Mutations in a minibinder designed against a DUF2442 domain-containing protein

Target, a DUF2442 domain-containing protein from Verrucomicrobiota: MRSHLKALRHNGDFRIVFSYADGLVAELDFGQYVGMEQGPVVEALQDEQFFDQAFVDHGALTWPSGYDVCPDVLRFWCEQGRVCSHEETDAYFLHALPRAEPAGK

Starting binder, 66 residues: QKFYQIDEKTGELLRKEPLTYEEIEKLYITIHGPHPPVEINGKIFRKYILKDKNGNIETFYVEIPQ

In silico complex, binder last:
């Protein structure tokens, strides 16, 4: 699938380079992301040694705790070149949702 | 903020009353990053997939105002 990761490589300082089979390559900075999320599973990502244990599991960015990021969401962030806010992510996918309403008629 | 449990195909509420953010924070942990929103019966929802203290996976929905 287009959103399945081919590979990732850690660049330190909460940065990861992602590669996709279609040739997309992007470096994302998760430094603010890990600091803004709450809860024990997500807060564990603030430890850089644990953060650097992320891997690709069935095309998804995954950590050993089981925390992962939806492949379609990560693909969107990679296409933007940055980790996007919840609002930006929702807005993007809202426009991509299938709708029953006829367009422009 | 109200966290509903909904059958995505029918729009039927699977829980009599929604949970508050405080209840969610006490009873569940986040195990996934953000998911794309979904449309259910003409309304748009943000989807949360959470784990309770027994390890059960439950999905909650929060309406995004339009």
């Amino acid at each position: 699938m287009r959103s399945h990761l081919k590979a990732l490589r850690h660049n330190g300082d909460f940065r990861i380079v992602f590669s996709y089979a279609d040739g997309l390559v992007a470096e994302l900075d998760f430094g603010q992301y890990v600091g803004m999320e709450q809860g024990p599973v997500v807060e564990a990502l603030q430890d850089e040694q644990f953060f650097d244990q992320a891997f690709v599991d069935h095309g998804a960015l995954t950590w050993p705790s089981g925390y992962d990021v939806c492949p379609d969401v990560l693909r969107f962030w990679c296409e933007q070149g940055r980790v996007c806010s919840h609002e930006e992510t929702d807005a993007y996918f809202l426009h991509a949702l299938p709708r029953a309403e006829p367009a422009g008629k | 903020q109200k966290f509903y449990q909904i059958d995505e195909k029918t729009g039927e509420l699977l829980r009599k009353e929604p949970l508050t953010y405080e209840e969610i924070e006490k009873l569940y942990i986040t195990i996934h990053g953000p998911h794309p929103p979904v449309e259910i019966n003409g309304k748009i929802f943000r989807k949360y997939i959470l784990k309770d203290k027994n390890g059960n996976i439950e999905t909650f929905y929060v309406e995004i105002p339009q």

The target site combines a loop, S65 to C70, with helical residues including Y33, P40 to V42, V73, W77, H86, D90, F93 and L94. The starting binder lays its first strand against target P40 and V42, then runs a proline-rich loop past target D68 toward F93 and L94. All structures and binding changes here are computational predictions, and none is confirmed by measurement. Each design is compared with the parent sequence, the best one up to that point.

1. I31->R/H32->S/H35->R is predicted to bind better and becomes the parent sequence. Binder I31, on the first strand, and H35, in the loop, only graze the target; as arginines they form salt bridges with target E37 and D68, respectively, and lie against V42 and C70. S32 gives up the histidine's hydrogen bond to target D68. Charge pairing plausibly outweighs that loss, although the three effects are not separated.

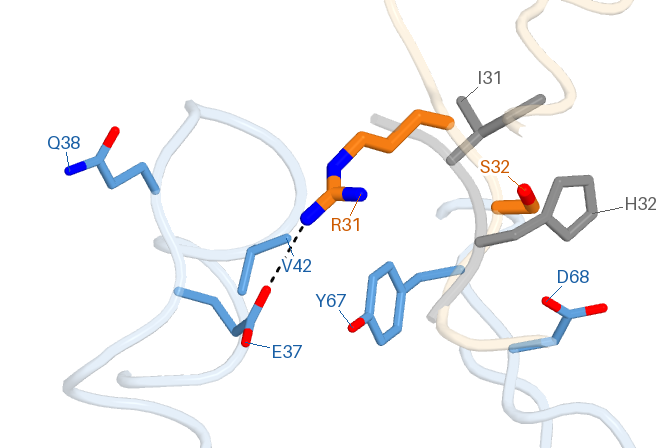
I31->R and H32->S near target E37, V42, Y67 and D68, with old side chains gray, new ones orange and target residues blue. Dashes in these pictures mark polar contacts in a single prediction; the discussion ignores those that don't recur across predictions.

2. P34->I/P36->V is predicted to bind far worse, and no reliable complex emerges. In the parent sequence, binder P34 rests against target Y33, Y67, V69 and W77 and makes a backbone hydrogen bond with C70, while P36 meets C70, V73 and F93. Both replacements are hydrophobic, so the loss may reflect the shape and backbone restraint of proline.

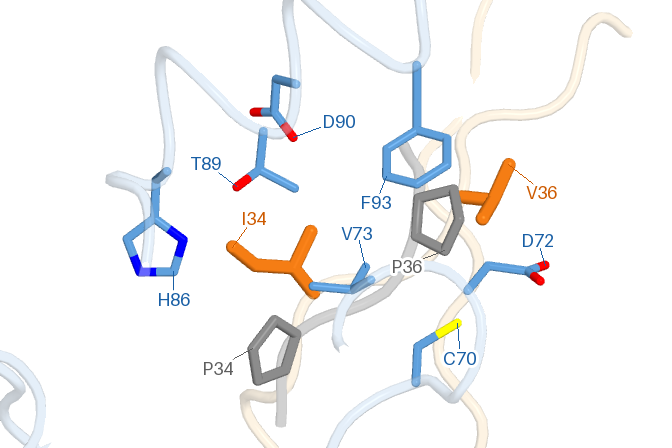
P34->I and P36->V with target C70, V73, H86 and F93.

3. With G33->P/P34->R, predicted binding is much worse and the binder's position becomes uncertain. Binder G33 normally hydrogen bonds to target D68 through its backbone. Proline has no amide hydrogen to donate and restricts the backbone, while arginine brings a long, charged chain to the largely nonpolar site of P34. Either could be responsible.

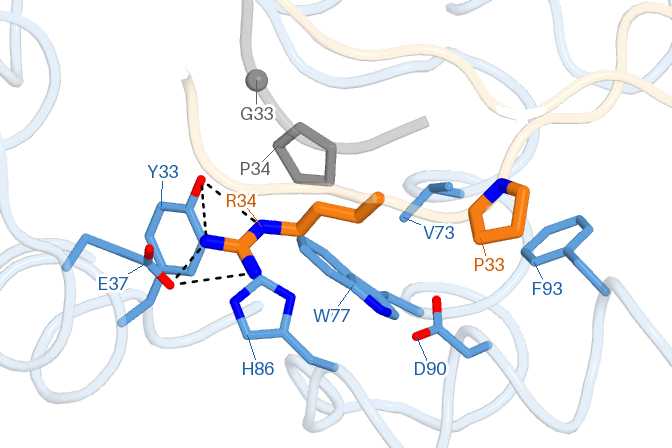
G33->P and P34->R with target Y33, E37, V73 and W77.

4. P34->E is predicted to bind about as well as the parent sequence, which is retained. The glutamate keeps the proline's contacts with target Y33, V69 and W77 and the backbone bond with C70, and adds hydrogen bonds to Y33 and H86. However, it sits near the like charge of target E37, which loses its salt bridge with binder R31. Gains and losses appear to cancel, so proline is not indispensable here.

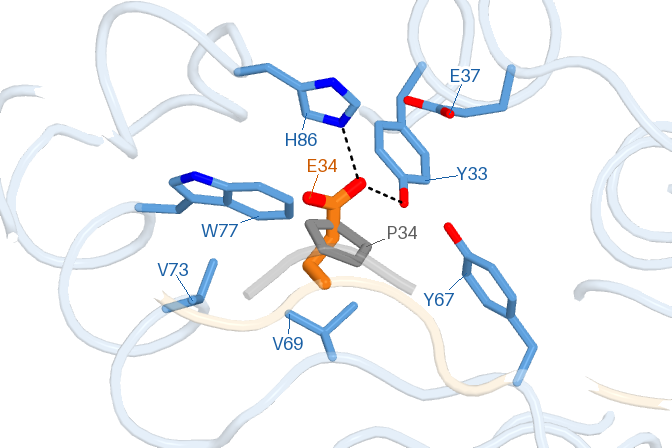
P34->E with target Y33, E37, V69, W77 and H86.

5. The R31->Q/P37->A design is predicted to bind worse. Neutral Q31 touches target V41 but lacks the arginine's salt bridge with E37 and its contact with V42. A37 still reaches target D90 and L94, as the proline does. Nearby, binder G33 loses a hydrogen bond to target D68, and P34 slips from Y33 and Y67. Lost charge or a looser loop could each account for the decline.

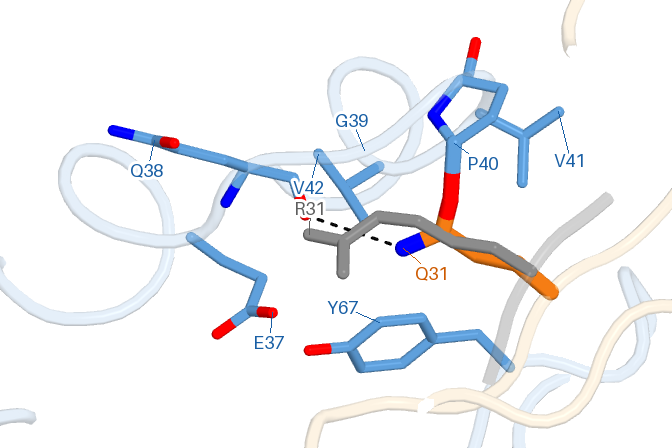
R31->Q with target E37, V41, V42 and Y67.

6. For S32->G/P36->Y/R46->I, the prediction is far worse binding, with no dependable placement. Binder S32 has little contact to lose, though glycine may loosen the loop. Tyrosine may be too large for the space P36 occupies among target C70, V73 and F93, and isoleucine cannot reproduce the salt bridge from R46, on the third strand, to target D90.

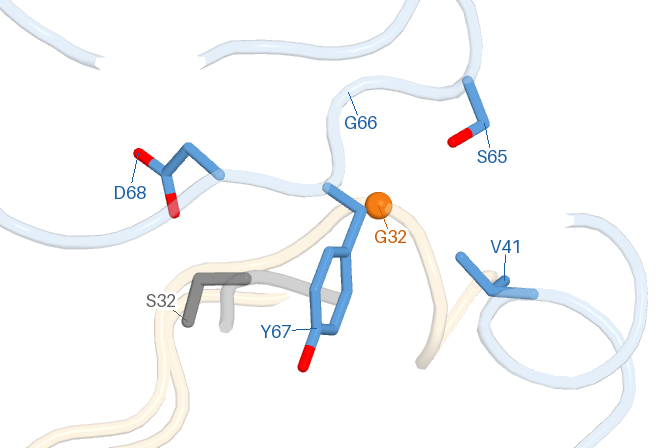
S32->G, overlaid on the parent's pose, with target S65, G66, Y67 and D68.

7. P36->E/P37->N is also predicted to bind much worse, and the model cannot settle on an interface. These consecutive binder prolines cover target C70, V73, F93 and L94, with D90 alongside. Flexible, polar replacements probably suit this mostly hydrophobic surface poorly, and the glutamate adds negative charge to an already acidic neighborhood.

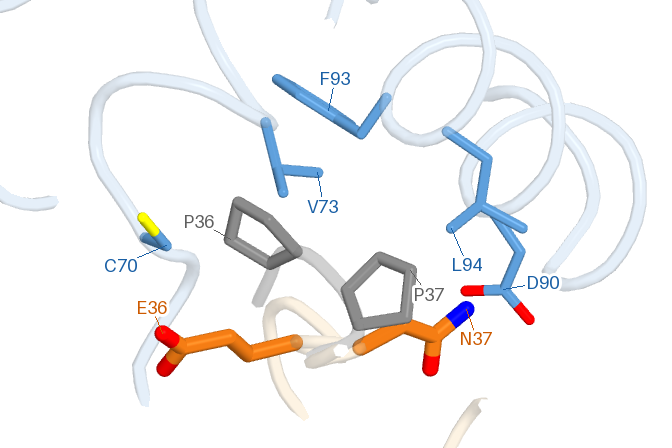
P36->E and P37->N, overlaid on the parent's pose, with target C70, V73, D90, F93 and L94.

8. Y21->Q/S32->Y gives far worse predicted binding and no trustworthy docking. Binder Y21, in the helix, only brushes target G39, and S32 is similarly loose against Y67 and D68. Such weak contacts do not explain the size of the effect. Tyrosine may crowd the target loop, but a contribution from Q21 cannot be excluded.

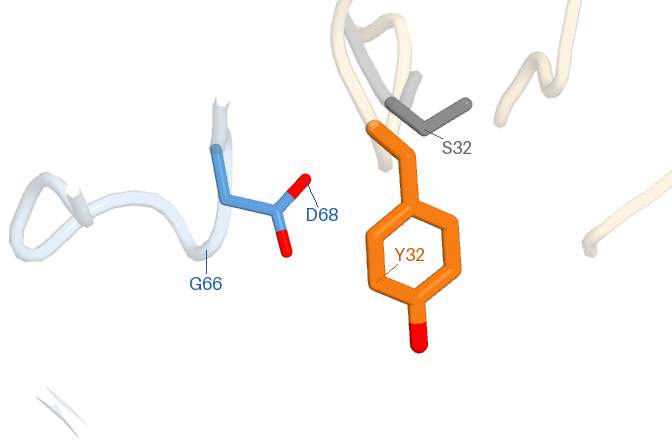
S32->Y with target G66 and D68.

9. P34->I/R46->Q is predicted to bind far worse, leaving the complex unresolved. Glutamine can hydrogen bond but lacks the charge that pairs binder R46 with target D90. Branched isoleucine may also fit badly where P34 lies against target V69 and W77. It appears in design 2 as well, but in neither case alone.

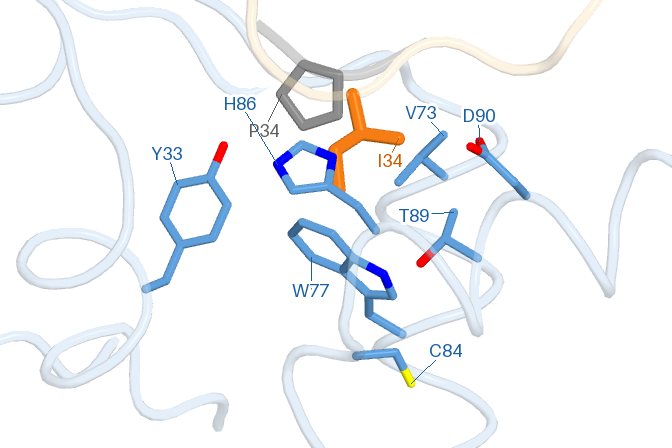
P34->I with target Y33, V73, W77 and H86.

10. Y21->I/I44->N is predicted to bind better and is adopted as the parent sequence. Binder position 21 loses its faint contact with target G39, and N44, on the third strand, lies against target L94 just as isoleucine does. Binder P37 now also reaches target F93. Closer seating of the loop may help, but the contacts do not reveal which mutation matters.

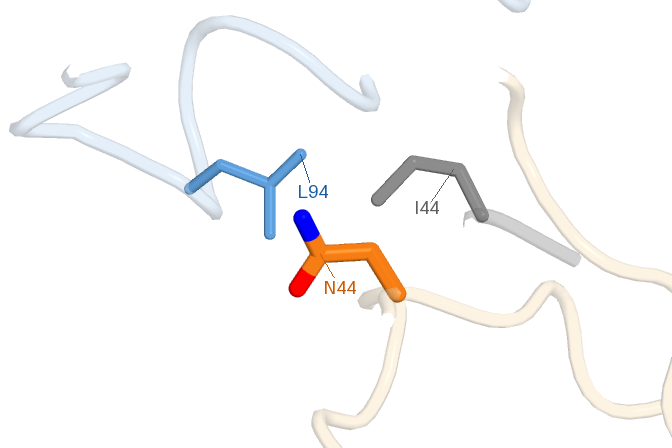
I44->N with target L94.

11. Predicted binding is far worse for R46->T/I64->L, which cannot be placed with confidence. Both original binder residues meet target D90, R46 through a salt bridge and I64 through side-chain contact. Leucine is a conservative replacement, whereas threonine is short and uncharged. The lost salt bridge is the likelier cause, consistent with designs 6 and 9, although R46 is never changed alone.

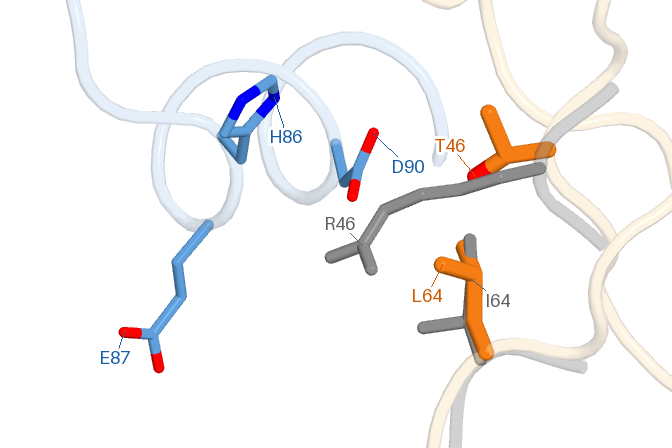
R46->T and I64->L with target H86, E87 and D90.

12. R31->I/P36->S/N44->T is predicted to bind much worse, with no convincing bound arrangement. Restoring isoleucine at binder position 31 removes the salt bridge with target E37, and threonine alters the side chain beside target L94. Small, polar serine would cover target C70, V73 and F93 less well than P36. Every design replacing this proline fares badly, though always with other mutations present.

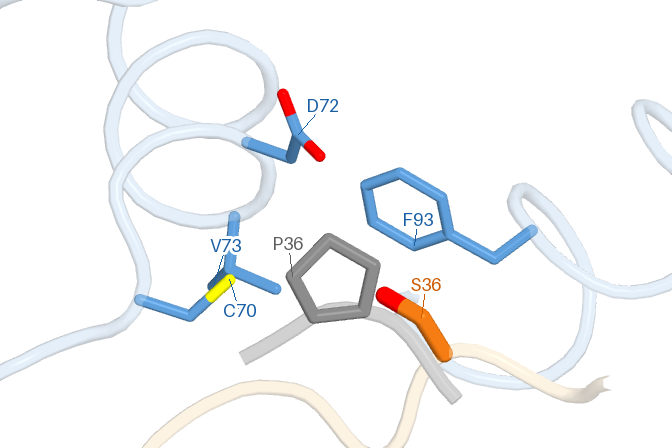
P36->S with target C70, D72, V73 and F93.

13. The I29->G/P34->F/Q66->H design is predicted to bind far worse. Binder F34 contacts target V73, H86 and T89, abandoning the proline's contacts with Y67, V69 and W77 and its backbone bond with C70. Binder P36 also loses target V73. Position 29 still only skims target V41, and position 66 makes no lasting contact. The bulky ring probably displaces the loop, although glycine could also weaken the first strand.

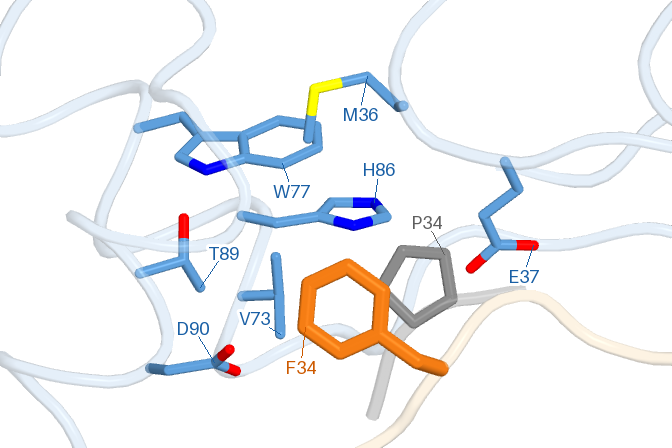
P34->F with target V73, W77, H86 and T89.

14. S32->H is predicted to bind far better and becomes the parent sequence. Where serine only grazes target Y67 and D68, histidine lies against D68 and hydrogen bonds to it. Elsewhere, binder F3 reaches target P40, binder E25 bonds to the backbone of target V41, and the backbone of binder R31 bonds to target E43. This single mutation restores the starting residue, suggesting that design 1 improves despite its serine. Histidine seems to offer a reach and polarity suited to D68.

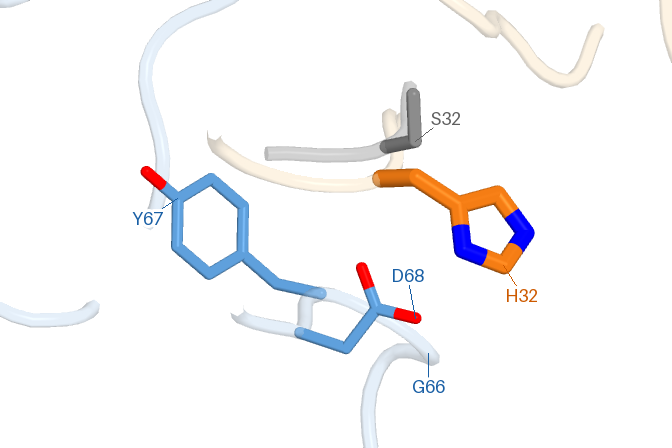
S32->H with target G66, Y67 and D68.

15. With T20->D/Y28->T, the binder is predicted to bind better, and both mutations are carried forward. Binder position 20 has no persistent target contact in either form, and position 28 remains marginal against target V41. Binder T30 gains a hydrogen bond to the backbone of target S65, while F3 and E25 lose their contacts with target P40 and V41. Any benefit appears indirect, perhaps a shift of the first strand.

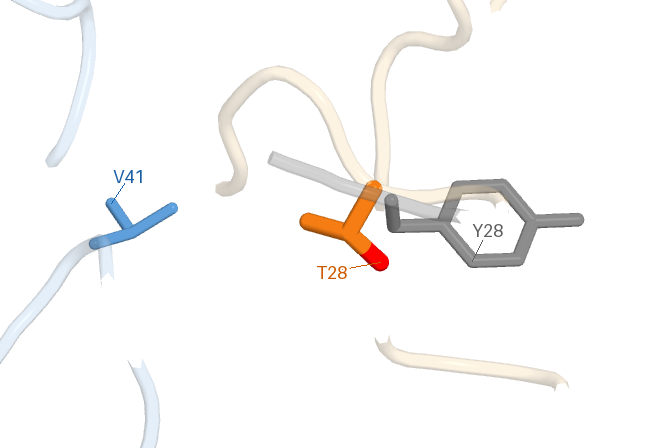
Y28->T with target V41.

16. T30->Y/R31->L is predicted to bind far worse, and its binding mode is undetermined. In the parent sequence, binder T30 hydrogen bonds to the backbone of target S65, and R31 now lies along target V41 and Y67. Tyrosine would put its hydroxyl much farther out, and leucine lacks arginine's length and charge. Either change could unseat the strand leading into the loop.

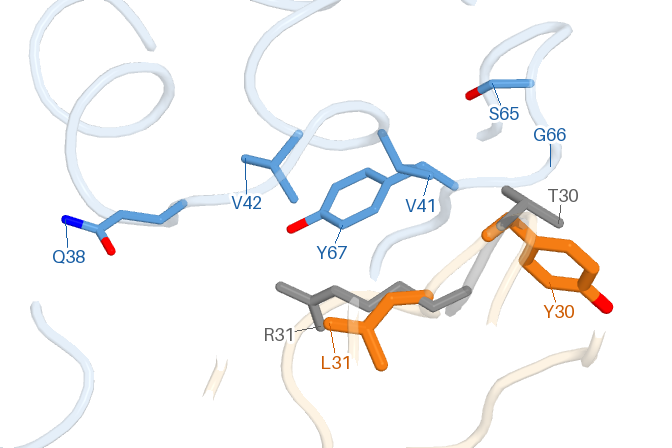
T30->Y and R31->L with target V41, V42, S65 and Y67.

The best sequence is design 15, which carries T20->D/Y21->I/Y28->T/I31->R/H35->R/I44->N relative to the start. It is predicted to bind far better than the starting binder, and its interface is modelled with confidence.

Final binder: QKFYQIDEKTGELLRKEPLDIEEIEKLTITRHGPRPPVEINGKNFRKYILKDKNGNIETFYVEIPQ

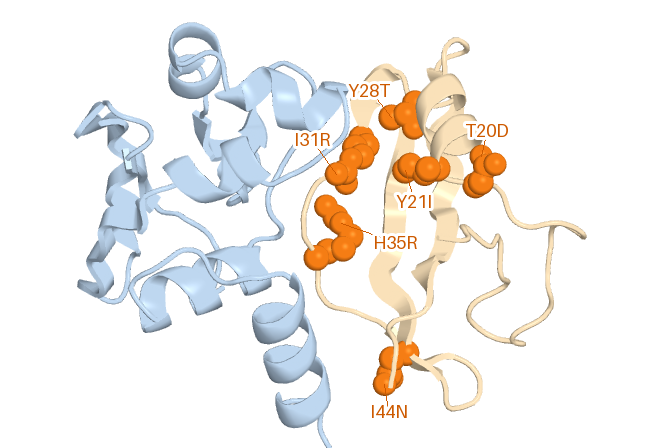
The final complex, with the target pale blue, the binder pale orange and side chains that differ from the start as orange spheres.

The predictions favor an interface carried by binder residues 30 to 37. Target D68 is its polar center, accepting a hydrogen bond from histidine at 32, backbone bonds from glycine at 33 and a salt bridge from arginine at 35; the histidine has the clearest individual support. Ahead of these, threonine at 30 bonds to the backbone of target S65, and arginine at 31 lies along target V41 and Y67. Compact prolines at 34, 36 and 37 cover the hydrophobic surface from target V69 and W77 to F93 and L94, with glutamate tolerated at 34. Arginine at 46 pairs with target D90, supported by I64, while asparagine suffices at 44 beside target L94.

The predictions disfavor designs that remove the charge at binder position 31 or 46, replace G33 or P36, put large aromatics at 30, 32 or 34, or place isoleucine or arginine at 34. These cautions come from combined mutations, so the cost of each substitution alone remains uncertain.